# Redesigning a nanobody against a DUF2442 protein

The target is a bacterial DUF2442 domain-containing protein.

Target sequence: MNPYVKAASALPDHRLLLTFENGDERIFDVTPYLERGVFVRLKNPSLFKLVKVVAGSVEWPGEIDLSYDTLYLGSQAAQHPHAA

Starting nanobody, numbered sequentially along the chain: QVQLVESGGGSVQAGGSLRLSCAASGVISGNPSMGWFRQAPGKQREFVAAILVRIGYTYYADSVKGRFTITRDNAKNTMYLQMDSLKPEDTAVYYCNAGIPIYNQGNADYWGQGTQVTVSS

The predicted pose of the binder on its target:
Amino acid sequence: MNPYVKAASALPDHRLLLTFENGDERIFDVTPYLERGVFVRLKNPSLFKLVKVVAGSVEWPGEIDLSYDTLYLGSQAAQHPHAA
Amino acid sequence: QVQLVESGGGSVQAGGSLRLSCAASGVISGNPSMGWFRQAPGKQREFVAAILVRIGYTYYADSVKGRFTITRDNAKNTMYLQMDSLKPEDTAVYYCNAGIPIYNQGNADYWGQGTQVTVSS
Repeated sequence: MNPYVKAASALPDHRLLLTFENGDERIFDVTPYLERGVFVRLKNPSLFKLVKVVAGSVEWPGEIDLSYDTLYLGSQAAQHPHAA
Repeated sequence: QVQLVESGGGSVQAGGSLRLSCAASGVISGNPSMGWFRQAPGKQREFVAAILVRIGYTYYADSVKGRFTITRDNAKNTMYLQMDSLKPEDTAVYYCNAGIPIYNQGNADYWGQGTQVTVSS
């Protein structure tokens, strides 16, 4: 079972910093979603920055959400690669 | 309150280099992000580069990858943008930004006043 999200922060350029209940910190890029249905509204930075954790997943105002499962599977570890 | 002061802007010929600095005061602990945005006349402000202060993770807009490098000096509470291989298209006012998460209430965003970068042909 993938971990639930414990904390979420909006980052520049439509990324999220996610802290999961297992202690992992991961970066999720929302950009691929910005052309899909209600997610189009998140192009507005003022809305995007209002992300919050609800029941282990994230939500934005207007019933825009991403599940913990999607967030974990689609994210990258928050570390600096030394090589390309 | 967080105050951000940019410096290092100026004029340079195409192919040249500049280094921007952003000194922060009053920055609060946590997982702040810092970064650079730019705005050319008649265009929307666009993302340039960001760094996650605590872990050192960096990322860039596609238009500047390989030419710009963002770094941070934690002891001086200062962020830098090294800009190499400058093009006329890089001409803009560059803004330093800091985003400070407010627990489950989004982020507080802070902006500097901007510094002009002009790249001549």

All structures and outcomes here are computed predictions, and none has been checked by experiment.

## 1. What happens with G56->Y, P101->Y and N104->W?

This trial is predicted to be severely damaging, so the starting design remains the reference on which replacements are made. In the binder's CDR3, P101 rests against target S9, while N104 contacts target K52 and hydrogen-bonds to the backbone of target V53. G56 in CDR2 has no lasting contact. With aromatic rings at all three positions, the nanobody cannot be placed reliably. Crowding is plausible, but no single replacement can be blamed.

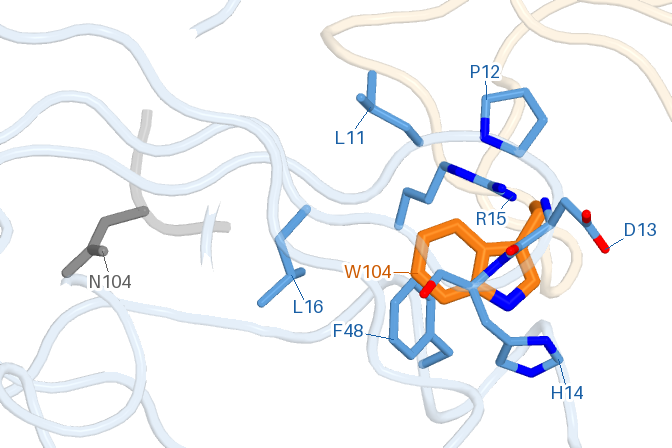
N104->W is overlaid on the earlier pose, with the old side chain gray, the new one orange, and target residues including P12, H14 and F48 blue. Throughout, dashed lines are the polar contacts of just the one model drawn; the text counts only contacts that most of the models share.

## 2. How do S33->R, T58->S, G106->L and N107->D fare?

They come out far behind in the prediction and are dropped. In the reference, N107 in CDR3 hydrogen-bonds to the backbone of target A10. S33 in CDR1 grazes target L11 and P12, G106 skims target K49 to V51, and T58 in CDR2 has no regular partner. The variant has no dependable binding pose. Larger side chains may not fit, and aspartate cannot donate a hydrogen bond as asparagine can.

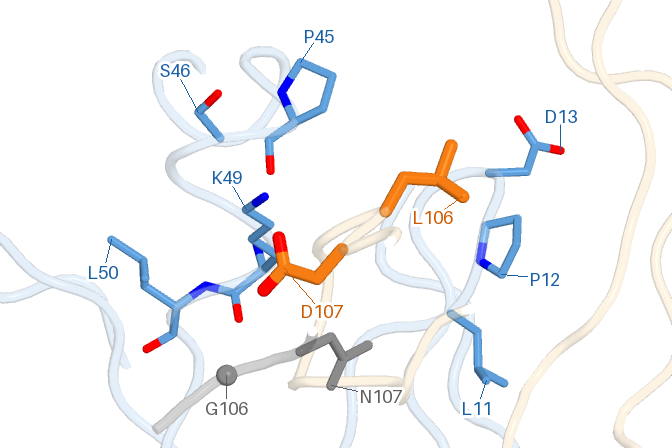
G106->L and N107->D are superimposed on the earlier pose, with target P12, K49 and L50.

## 3. What follows from L52->T, I55->L, Y57->K and D109->Y?

The set is predicted to diminish binding greatly, and the reference stands. In its CDR2, L52 lies against target L11 and L17, I55 against target A78, and Y57 against target I27, A78 and Q79. D109 in CDR3 forms a salt bridge with target K49. Losing nonpolar surface and a charge pair together may be why no convincing complex emerges.

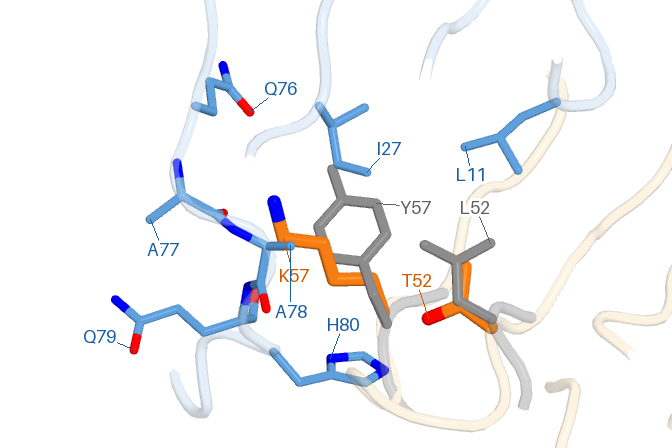
Y57->K and L52->T appear on the earlier pose beside target L11, I27 and A78.

## 4. What does N104->G do?

It is predicted to be tolerated, finishing about level with the reference, and is not carried forward. Glycine gives up this CDR3 position's contact with target K52 and its hydrogen bond to target V53, and binder P101 also leaves target S9. These interactions appear dispensable, so their loss alone probably does not explain trial 1.

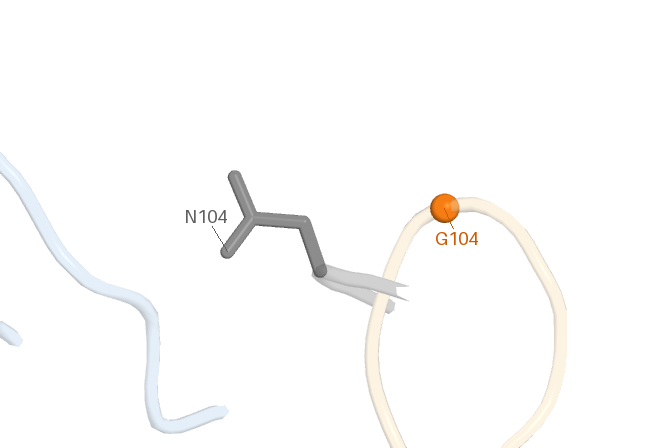
N104->G is shown with the old binder laid onto the new pose and no target residue close enough to draw.

## 5. What is the effect of I28->T?

The prediction is essentially unchanged, and the reference keeps I28. Neither isoleucine nor the smaller, more polar threonine engages the target from this CDR1 position, which probably explains the indifference.

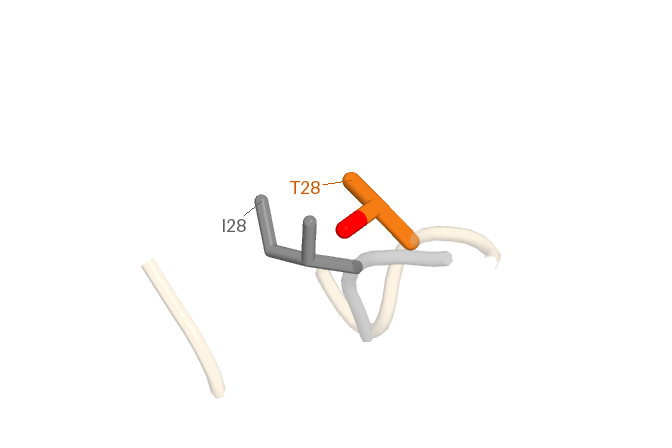
I28->T is seen with no target residue in drawing range.

## 6. How do G56->T, T58->Q and Y59->F compare with the reference?

This CDR2 variant is inferior by the score and is set aside. Binder Y59 sits against target P12 and R15 and hydrogen-bonds to the P12 backbone. Phenylalanine keeps the packing and adds target L11, but has no hydroxyl to make the bond. T56 only brushes target Q79 and P81, and position 58 stays unengaged. Elsewhere, binder Y57 loses target A78 and binder N104 loses target K52. The missing hydroxyl is a reasonable suspect, though the trial does not isolate it.

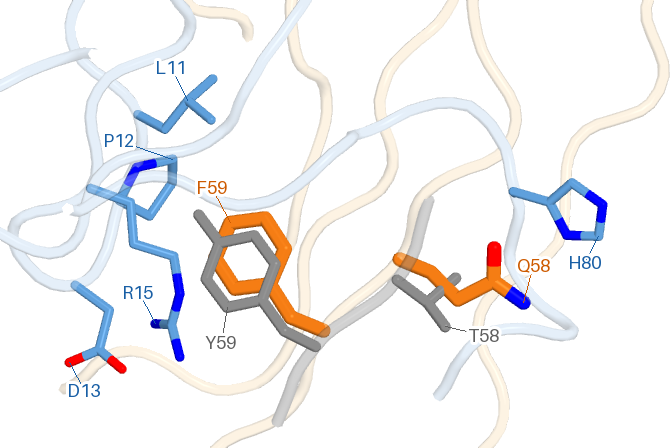
Y59->F and T58->Q are drawn with target L11, P12 and R15.

## 7. What comes of G30->N, P32->I and Y103->V?

The trio comes out ahead in the prediction and becomes the reference. Positions 30 and 32 in CDR1 and 103 in CDR3 make no persistent target contact before or after, so their contacts do not explain the gain. Replacing a flexible glycine and a rigid proline may alter how the loops settle.

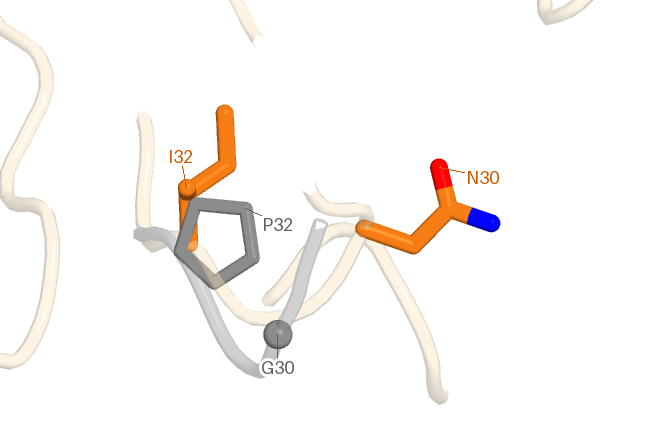
P32->I and G30->N are shown, with no target residue near enough to include.

## 8. Where do A50->G, R54->I, P101->G and Q105->D lead?

They are predicted to be highly damaging and are not kept. In the reference's CDR2, A50 meets target P12 and R54 forms a salt bridge with target E25. In CDR3, P101 contacts target S9 and Q105 lightly touches target L50. The variant finds no reliable placement, perhaps because isoleucine cannot pair with the glutamate while the glycines remove packing surface and loosen the loops.

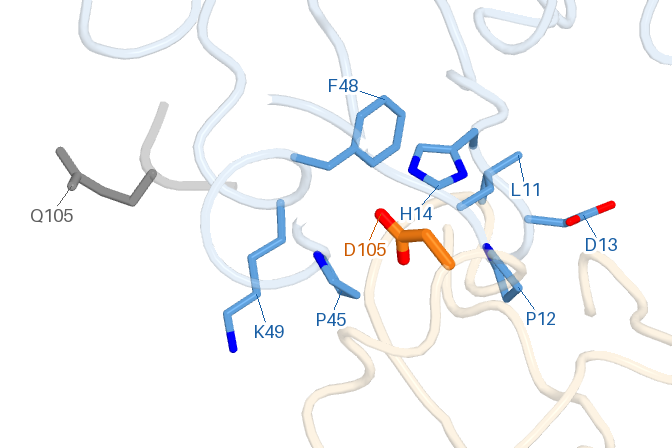
Q105->D is laid onto the earlier pose, with target P45, F48 and K49 among the residues drawn.

## 9. What about L52->T, Y59->K, N104->E and N107->D?

By the score this variant is far inferior, leaving the reference in place. Beforehand, binder L52 contacts target L11, and binder Y59 holds target P12 and R15. In CDR3, N104 only grazes target K52, as N107 does target A10 and K49. Afterwards, the pose is uncertain. Trading tyrosine's ring for a positive charge beside target R15 could be costly, although the other replacements may contribute.

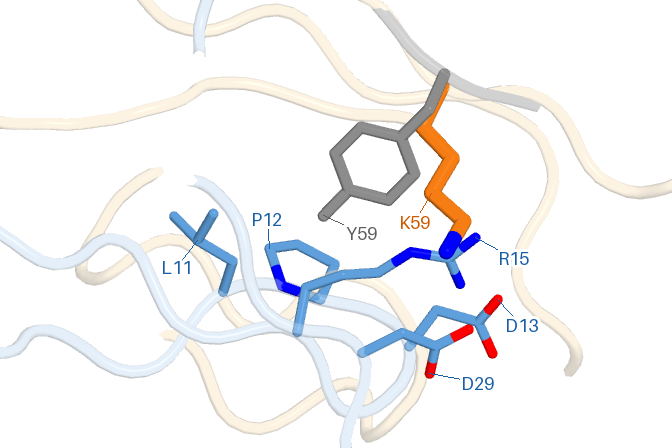
Y59->K is overlaid on the earlier pose near target P12, D13 and R15.

## 10. What results from Y57->L, T58->I and Y59->E?

Predicted binding diminishes sharply, and the variant is discarded. In this stretch of the reference's CDR2, Y57 lies against target I27, A78 and Q79 and hydrogen-bonds to target Q76. T58 meets target P81, and Y59 engages target P12 and R15. No trustworthy pose remains, plausibly because neither leucine nor glutamate offers tyrosine's combination of a broad ring and a hydrogen-bond donor.

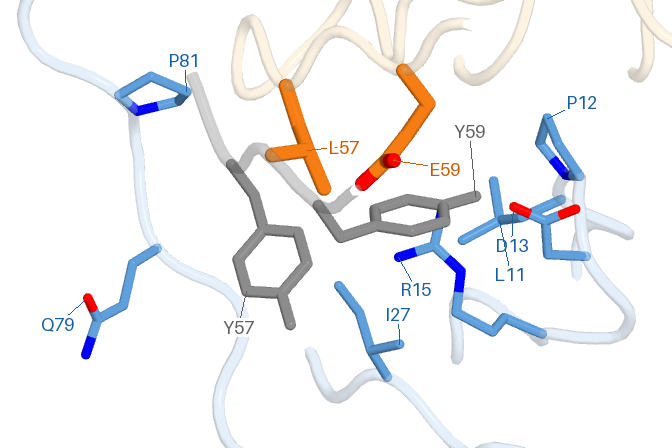
Y57->L and Y59->E are pictured with target P12, R15, I27 and Q79.

## 11. How does the design respond to I55->F?

It falls far behind in the prediction, so I55 stays. This CDR2 isoleucine nestles against target A78 and makes a backbone hydrogen bond with target H80. Phenylalanine alone is enough to leave the binding pose unresolved. Both side chains are hydrophobic, so the likely problem is shape, with a long, flat ring failing to fit where a compact, branched group does.

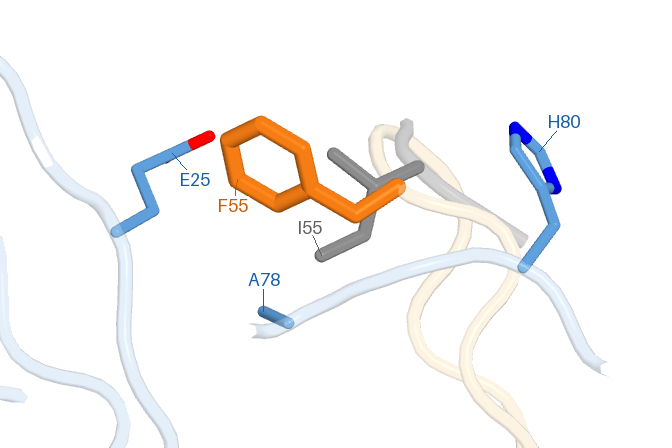
I55->F is superimposed on the earlier pose beside target E25, A78 and H80.

## 12. What happens with N31->I, L52->V, G99->V and I100->K?

The combination is predicted to be advantageous, and all four replacements enter the reference. In CDR3, V99 reaches target P12, where glycine had no stable contact. In CDR2, V52 rests on target L17, whereas leucine met target L11. Binder positions 31 and 100 remain without steady partners. Extra nonpolar surface against the proline ring is an attractive explanation, but the credit belongs to the group.

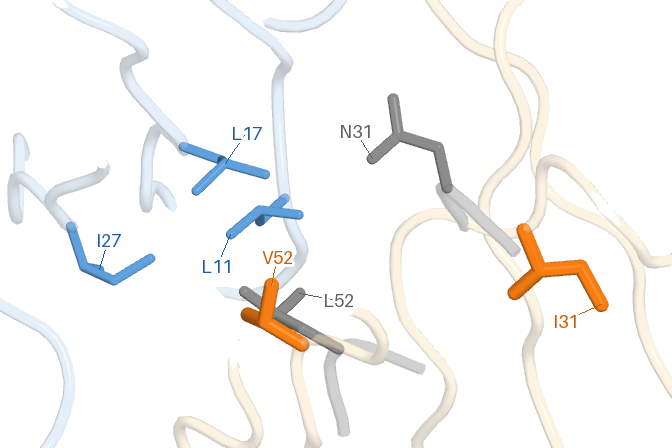
L52->V and N31->I appear with target L11, L17 and I27.

## 13. How do R54->Y, Y57->V, Y59->R and N97->E fare?

The prediction puts them far behind, and none is retained. They remove the side chains behind several CDR2 interactions: R54 with target E25, Y57 with target I27 and Q76, and Y59 with target P12 and R15. N97 in CDR3 only skims target P12. The variant cannot be positioned with confidence. Beyond those losses, an arginine at binder position 59 might repel target R15.

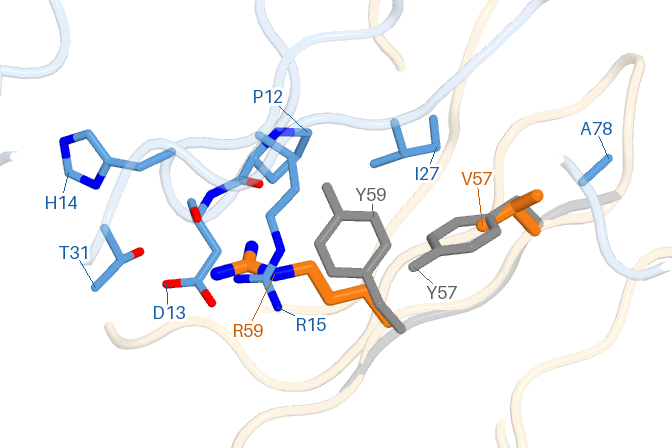
Y59->R and Y57->V are set on the earlier pose with target P12, R15 and I27.

## 14. What does G106->P do?

This replacement is predicted to boost binding and joins the reference. Glycine at this CDR3 position merely brushes target K49, while proline sits against both K49 and L50 in a target helix. Neighbouring binder N107 also gains a backbone hydrogen bond to target K49. The ring supplies nonpolar surface and probably steadies the loop in a suitable shape. Leucine here was part of the unfavorable set in trial 2, so bulk alone may not suffice.

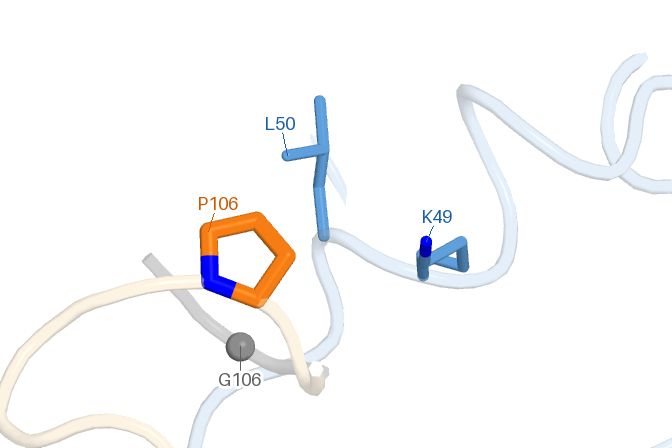
G106->P is shown beside target K49 and L50.

## 15. What is the effect of I32->V, R54->G, Y57->F and N107->H?

The variant is inferior by the score and is not adopted. It does gain packing: binder V32 settles on target L17, which I32 only grazed, binder F57 lies against target I27, Q76 and A78, and binder H107 meets target S9 and A10 while keeping that position's hydrogen bonds. However, G54 loses the salt bridge to target E25, and F57 loses the hydrogen bond to target Q76. Those polar links seem to be worth more than the added surface.

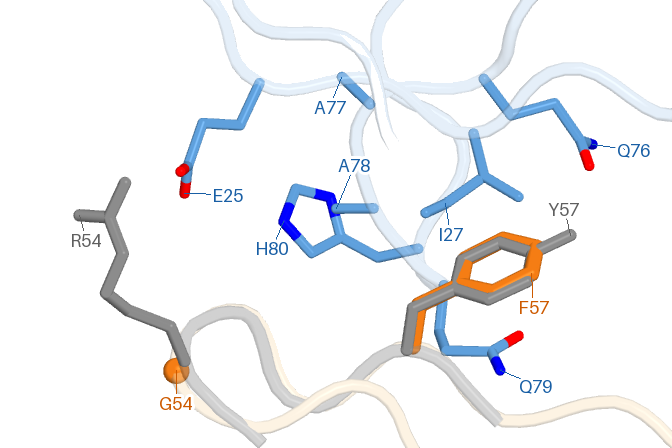
Y57->F and R54->G are drawn with target E25, I27, Q76 and A78.

## 16. What follows from V52->W, I55->L, G56->W and Y57->L?

These replacements are predicted to be very damaging, and the reference holds. Its CDR2 gathers V52, I55 and Y57 around target I27. V52 also touches target L17, I55 touches target E25, and Y57 hydrogen-bonds to target Q76, while G56 has no steady partner. The variant yields no credible pose, possibly because the tryptophans overfill this region just as the tyrosine is removed.

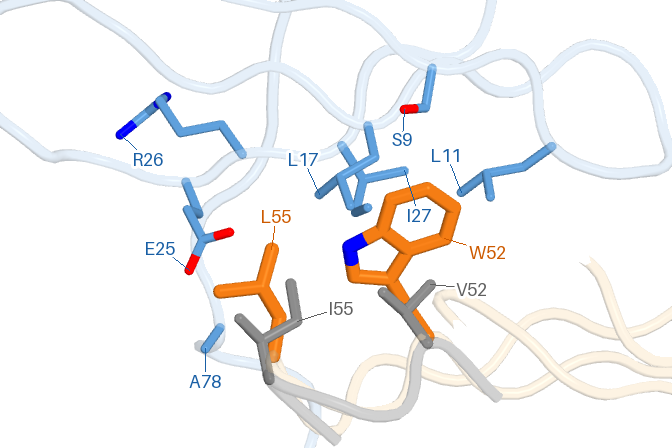
I55->L and V52->W are overlaid on the earlier pose near target L17, E25 and I27.

## What does this target want from a binder?

The best design is the one from trial 14, which comes out far ahead of the start and has a confidently predicted interface. It carries G30->N, N31->I, P32->I, L52->V, G99->V, I100->K, Y103->V and G106->P.

Final sequence: QVQLVESGGGSVQAGGSLRLSCAASGVISNIISMGWFRQAPGKQREFVAAIVVRIGYTYYADSVKGRFTITRDNAKNTMYLQMDSLKPEDTAVYYCNAVKPIVNQPNADYWGQGTQVTVSS

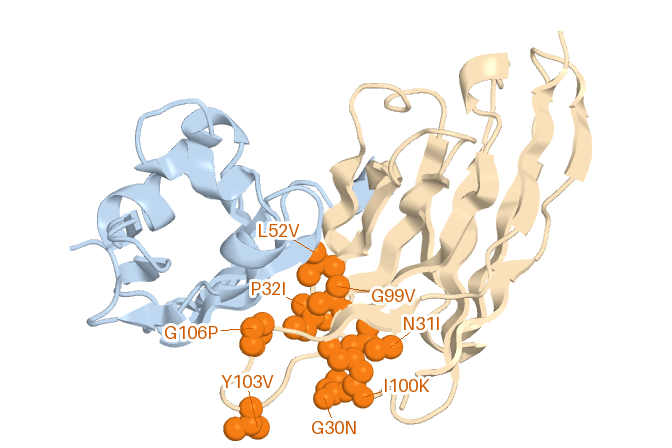
The whole final complex shows the target in pale blue, the binder in pale orange, and the side chains that differ from the start as orange spheres.

The predictions favor a nonpolar surround for target P12, built from the binder's framework F37 and F47 together with Y59 and V99. Over the target's strand residues L17 and I27, they favor compact, branched side chains such as binder V52 and I55. At the helix bearing target K49 and L50, they favor proline at binder position 106, the only gain traced to a single replacement.

The favored design also keeps specific polar links. Binder Y57 and Y59 combine ring packing with hydrogen bonds to target Q76 and the target P12 backbone, respectively, and binder N107 bonds to the backbone of target A10. A positive side chain at binder position 54 pairs with target E25, and a negative one at 109 pairs with target K49. Binder positions 28 and 104 look less demanding, tolerating threonine and glycine, respectively.

The predictions argue most directly against phenylalanine at binder position 55. With less certainty, because the replacements came in groups, they also discourage crowding CDR2 with tryptophans, placing a charge at 59 or aspartate at 107, and giving up the salt bridges or tyrosine hydroxyls in exchange for more packing.